Substitutions in a minibinder against a bacterial DUF559 domain-containing protein

A methionine on a helix of the target, a bacterial DUF559 domain-containing protein, lies at the centre of the binding site, with a strand on one side and acidic residues nearby. A 64-residue minibinder lays its β-sheet across this surface. All structures here are computer models, and every effect on binding is predicted from them rather than measured.

Target sequence: MKKQVHNLKELESQRKYLRSNLTAAEAYLWNYLKKSQLNGRKFRRQHSISHFIVDFYCPKEKLIIELDGQHHLSSTAMEYDEFRTKKLNDLGYTIIRFENKMVFDLLPSVLKEIEDNFKC

Starting binder, the first baseline: GPPPVQIEIYRVYTKKGILYFVVFIYADGSSRVKKVTDPRIAAAYEAERLLLARLRRARGLPSQ

Folding the sequences together gives this model.
């Protein structure tokens, strides 16, 4: 119990930093996905699929959009991401993962890449 | 045309592999985007990005 309590403040700071960067990029991209404005496709935010939470999900296209932090270097996180991706792909979902900074820096390219993955 | 003063590279992770979006930034503030799928070509642009970054740091040093 002492180790868990001792590290709570550090973990909270890391989670807050990661959350605020992802939230900003997610909020920015959502402004262009909401209300079915991208080629008529409805997207949902923070949607659950098979016990996984995904950043954005388009049911019509079975398309999942994920936004990543700039420094995703943990080997454990990479192994989990590969496992999660394999499971979702096997269920028939398409996953596209963009770096957060690309959403701010190259939004037109992000939207075009998403749209280019529409199959229906 | 003139050489870029800065290169930025963005990665998109897909089932088919990594798409590299290479952004060339020029002295007049304009930019050009190239979509690259060949990792060898992307590595060459990464090397150029690092070189340009070193050159910008050298030119950005304050004169005394």
């Amino acid at each position: 119990m002492k180790k868990q309590v001792h590290n709570l403040k550090e973990l909270e700071s890391q989670r807050k930093y990661l959350r605020s960067n992802l939230t900003a990029a997610e909020a920015y991209l959502w402004n262009y996905l909401k209300k079915s404005q991208l080629n008529g496709r409805k997207f949902r935010r923070q949607h659950s699929i098979s016990h996984f939470i995904v950043d954005f999900y388009c049911p019509k296209e079975k398309l999942i959009i994920e936004l990543d932090g700039q420094h995703h270097l943990s080997s454990t996180a990479m192994e989990y991401d590969e496992f999660r991706t394999k499971k979702l792909n096997d269920l028939g979902y398409t996953i596209i993962r963009f770096e957060n900074k690309m959403v701010f820096d190259l939004l037109p390219s992000v939207l075009k890449e998403i749209e280019d993955n529409f199959k229906c | 045309g003139p050489p870029p003063v800065q290169i930025e590279i963005y990665r998109v992770y897909t089932k088919k592999g990594i798409l590299y979006f290479v952004v060339f930034i020029y002295a007049d503030g304009s930019s050009r985007v190239k979509k690259v799928t060949d990792p060898r070509i992307a590595a060459a642009y990464e090397a150029e990005r690092l070189l340009l970054a070193r050159l910008r740091r050298a030119r950005g040093l304050p004169s005394q």

1. Problem: What does Y13F do in the binder's first strand? Solution: Predicted binding is about the same, and the baseline stays. Like Tyr13, Phe13 rests against target Arg97 and shares a backbone hydrogen bond with it. The new ring also meets target His71, and binder Arg11 gains a salt bridge to target Glu99, without net benefit. The tyrosine hydroxyl appears dispensable.

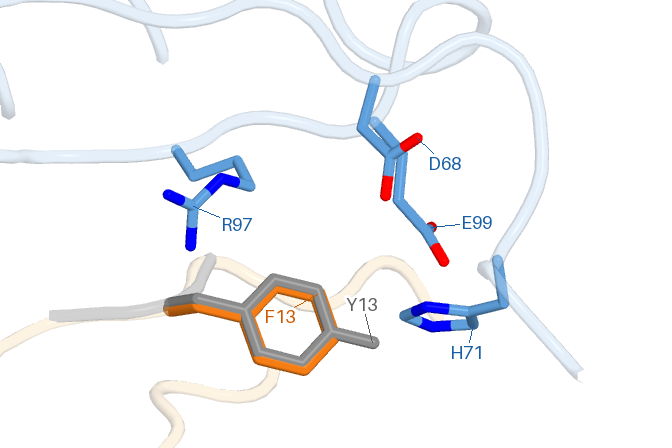
Y13F, with the old side chain gray, the new one orange, and target Asp68, His71, Arg97 and Glu99 blue. Dashes in these pictures mark polar contacts in a single prediction; the text counts only contacts that most of the models share.

2. Problem: How does Y13D fare at the same position? Solution: This variant is predicted to bind more weakly and is set aside. Its placement is too uncertain to describe new contacts. Since phenylalanine is tolerated, a plausible cause is the loss of a broad ring lying against target Arg97, which a short carboxylate cannot replace.

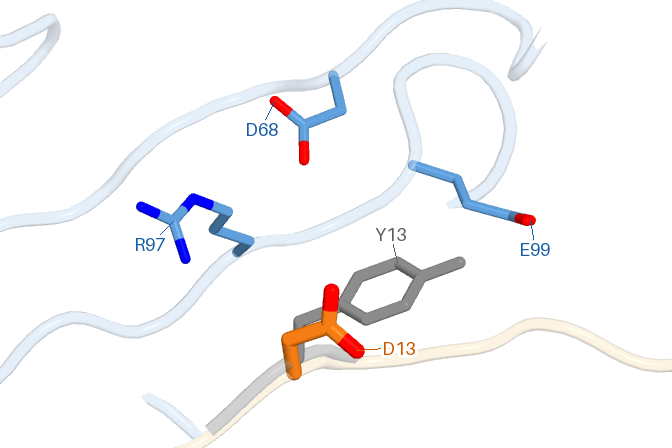
Y13D beside target Asp68, Arg97 and Glu99.

3. Problem: What follows from T14R, in the loop after the binder's first strand? Solution: The substitution is expected to help, and it enters the baseline. Thr14 only grazes target Ile95 and Ile96, while Arg14 also brushes target Glu113. Binder Tyr13 gains contact with target His71. Positive charge near the glutamate may account for the benefit, though the direct contacts are light.

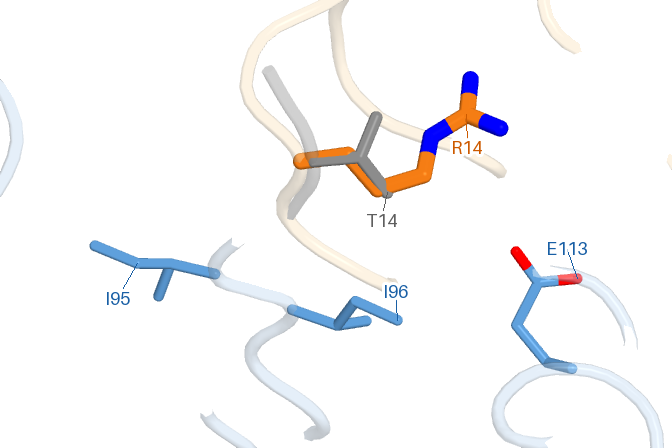
T14R near target Ile95, Ile96 and Glu113.

4. Problem: What is the effect of F21I in the binder's second strand? Solution: It is predicted to weaken binding greatly, so Phe21 stays. The ring lies against target Met102 and Ser109, whereas the isoleucine variant cannot be placed reliably. Isoleucine is also hydrophobic, which suggests that the reach and flat shape of phenylalanine matter.

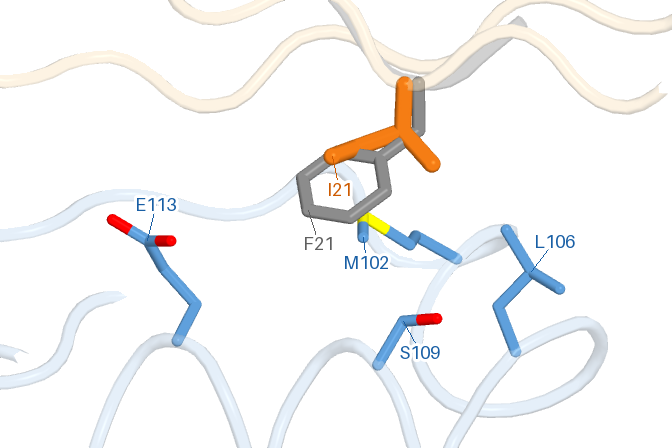
F21I facing target Met102, Leu106, Ser109 and Glu113.

5. Problem: How does E8R/V33I, in the binder's first and third strands, compare? Solution: The variant is predicted to bind more tightly and becomes the baseline. Glu8 has no lasting target contact, but Arg8 just reaches target Asp105. Val33 skims target Leu106, and the larger Ile33 skims Ser109 as well. Binder Tyr13 loses its contact with target His71. Better charge matching or a fuller fit could contribute, but neither substitution is tested alone.

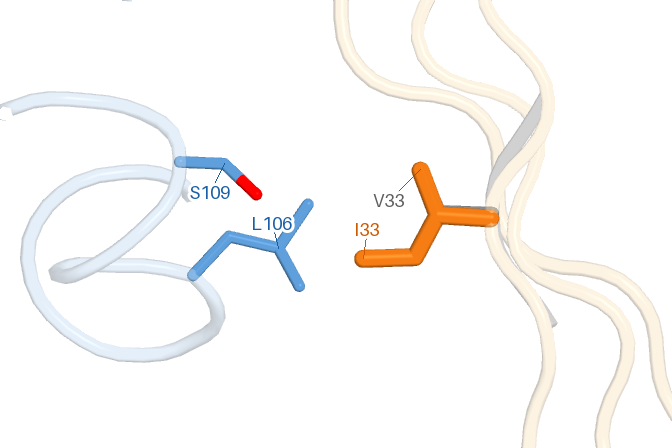
V33I near target Leu106 and Ser109.

6. Problem: What happens with R11M/F21K, in the binder's first and second strands? Solution: The pair is expected to hurt badly and is dropped. In the baseline, Arg11 makes a backbone hydrogen bond to target Glu99, and Phe21 covers target Met102. The variant yields no trustworthy arrangement. Putting a charge where the ring meets methionine is a likely cost, given F21I, but R11M may share the responsibility.

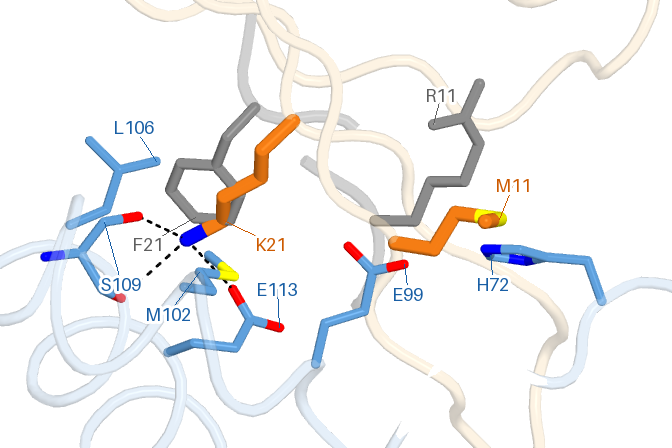
R11M/F21K with target His72, Glu99, Met102, Leu106, Ser109 and Glu113.

7. Problem: What comes of Y10F/I33P, in the binder's first and third strands? Solution: Little change in binding is predicted, and neither substitution is kept. Tyr10 nestles among target Lys101, Met102, Asp105 and Leu106, hydrogen bonding to Asp105. Phe10 loses the aspartate but retains the rest, while Pro33 gives up a faint contact with Leu106. Binder Arg8 forms a salt bridge with Asp105, which may offset the lost hydrogen bond.

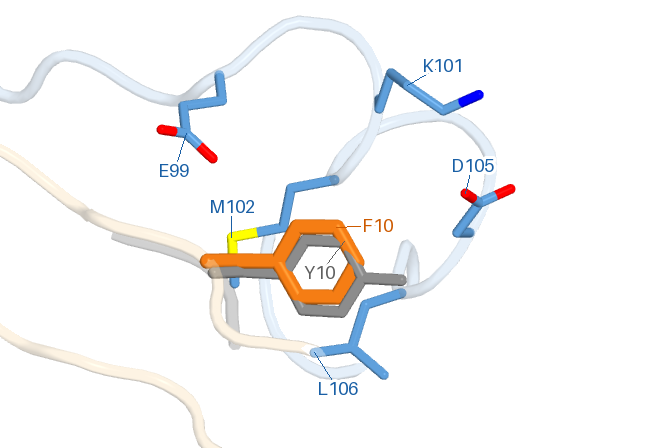
Y10F among target Glu99, Lys101, Met102, Asp105 and Leu106.

8. Problem: How does the design respond to V12L in its first strand? Solution: It is predicted to bind much more weakly, so Val12 remains. Valine fits against target Phe98 and Met102. Leucine keeps Phe98 but leaves Met102 for target Ile96, Arg97 and Glu113, and binder Leu19 loses contact with Glu113. The longer side chain probably cannot fit the space that valine fills, and it is also less suited to a strand.

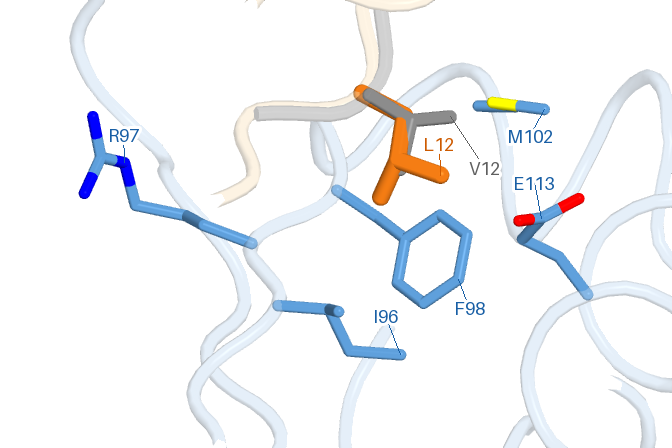
V12L with target Ile96, Arg97, Phe98, Met102 and Glu113.

9. Problem: What does R14K do in the loop after the binder's first strand? Solution: Predicted binding holds roughly level, and Arg14 is retained. Lys14 replaces arginine's glancing contacts with a salt bridge to target Glu113, and binder Arg11 settles against target Glu99. The similar results for arginine and lysine suggest that positive charge matters more here than a particular bridge.

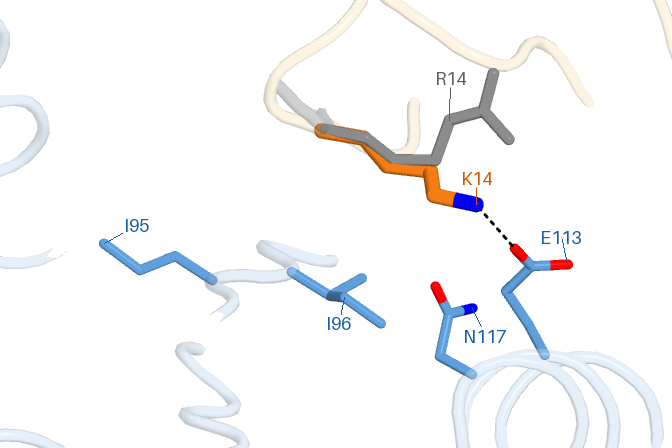
R14K near target Ile95, Ile96, Glu113 and Asn117.

10. Problem: What about S63P, in the binder's C-terminal tail? Solution: It is expected to make no real difference and is not adopted. Neither serine nor proline engages the target steadily, so stiffening the backbone here seems to matter little to the interface.

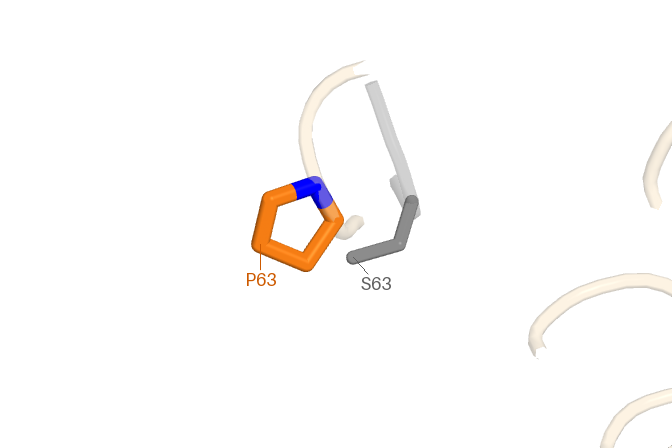
S63P, with no target residue close enough to draw.

11. Problem: How does Q6E, early in the binder's first strand, fare? Solution: The variant is predicted to bind about as well as the baseline, which stands. Neither Gln6 nor Glu6 holds a target contact, so the added negative charge has no evident partner.

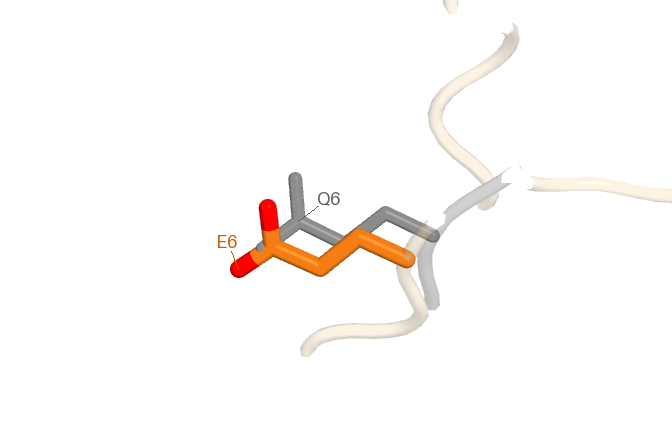
Q6E, with no target residue in drawing range.

12. Problem: What results from Q6E/P62R, in the binder's first strand and tail? Solution: Binding is predicted to stay much the same, and the pair is left out. Both positions lack stable target contacts before and after. Binder Leu19 comes away from target Glu113 at no apparent cost, so that loss alone is unlikely to explain the V12L result.

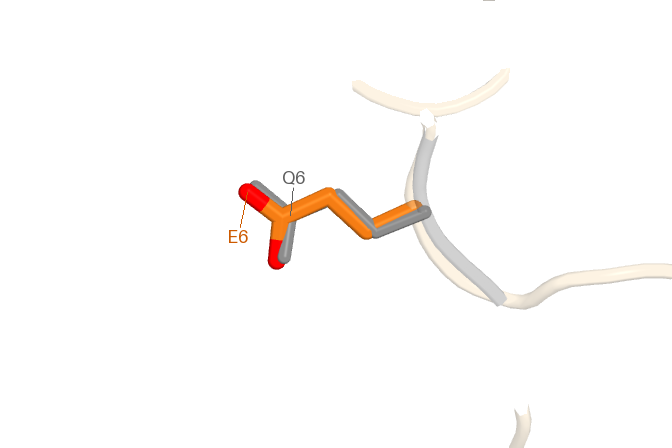
Q6E from the Q6E/P62R variant, with no target residue near enough to show.

13. Problem: What is the effect of L51R in the binder's helix? Solution: It is predicted to strengthen binding greatly and joins the baseline. Neither Leu51 nor Arg51 makes a persistent target contact. Elsewhere, binder Arg11 comes to rest against target Glu99, and binder Leu19 parts from target Glu113. These small shifts do not explain so large a gain.

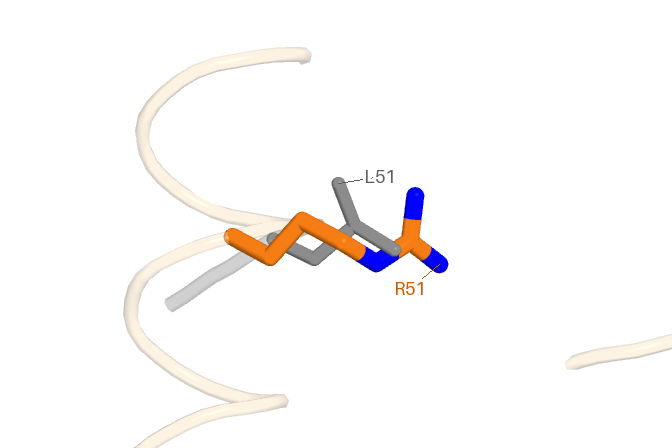
L51R, with no target residue close enough to appear.

14. Problem: What happens with F21E in the binder's second strand? Solution: Far weaker binding is predicted, and the baseline keeps Phe21. The ring at this stage spans target Met102, Leu106 and Ser109. Glu21 still touches Met102 and hydrogen bonds to Ser109, but it loses Leu106 and brings negative charge close to target Glu113. Repulsion and poorer hydrophobic cover probably outweigh the new bond.

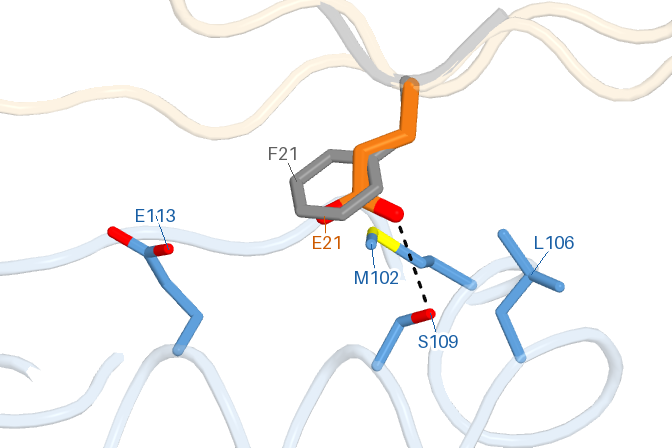
F21E facing target Met102, Leu106, Ser109 and Glu113.

15. Problem: How does Y10M/V23M, in the binder's first and second strands, compare? Solution: The pair is expected to hurt severely and is discarded. Met10 keeps target Lys101, Met102 and Leu106 but loses Asp105 and its hydrogen bond. Val23 sits firmly against Leu106, which Met23 only brushes. Binder Arg14 gains a salt bridge to target Glu113, and binder Ile33 closes on Leu106, but these do not compensate. The missing ring, the looser fit at binder position 23, or both may be responsible.

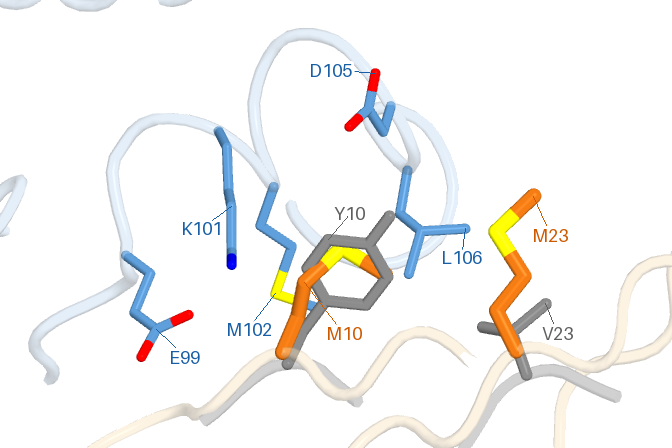
Y10M/V23M with target Glu99, Lys101, Met102, Asp105 and Leu106.

16. Problem: What does K34R do in the binder's third strand? Solution: Predicted binding is essentially unchanged, and Lys34 stays. The substitution preserves the positive charge, and neither side chain has a steady partner on the target.

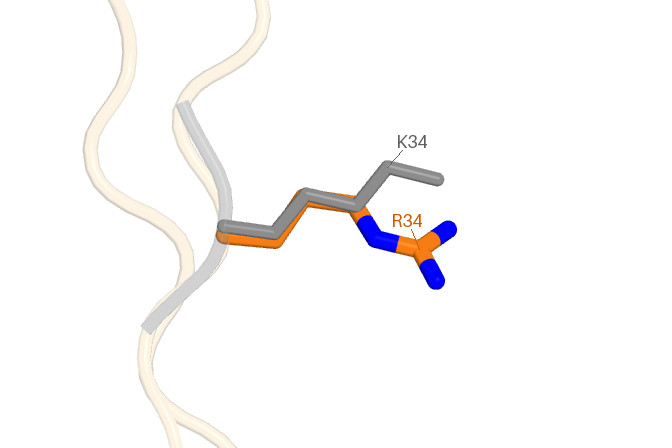
K34R, with no target residue near enough to draw.

The best design overall carries E8R/T14R/V33I/L51R. It is predicted to bind far more tightly than the start, and its interface is modelled with confidence.

Final binder: GPPPVQIRIYRVYRKKGILYFVVFIYADGSSRIKKVTDPRIAAAYEAERLRLARLRRARGLPSQ

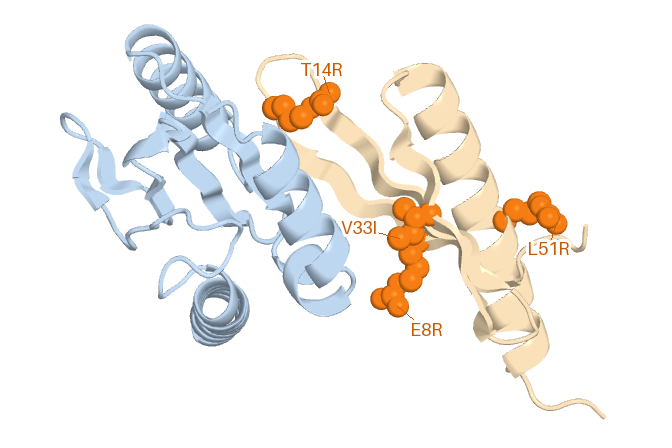
The whole final complex, with the target pale blue, the binder pale orange and the side chains that differ from the start as orange spheres.

The predictions favor a binder that pairs its first strand with the target and closely covers the hydrophobic surface around target Met102. Binder Arg11 and Tyr13 supply backbone hydrogen bonds to target Glu99 and Arg97, and position 13 does equally well with tyrosine or phenylalanine. Over target Phe98, Met102 and Leu106, the favored binder residues are a compact valine at 12 and phenylalanine at 21. An aromatic ring at 10 and valine at 23 complete the cover, although the evidence for these comes from paired substitutions.

Around this core, the models prefer arginine or lysine at binder position 14, near target Glu113. They also favor binder Arg8 and Ile33 taken together, and Arg51 for reasons the contacts leave open. The binder changes to avoid are aspartate at 13, leucine at 12, methionines at both 10 and 23, and an aliphatic or charged replacement for the ring at 21.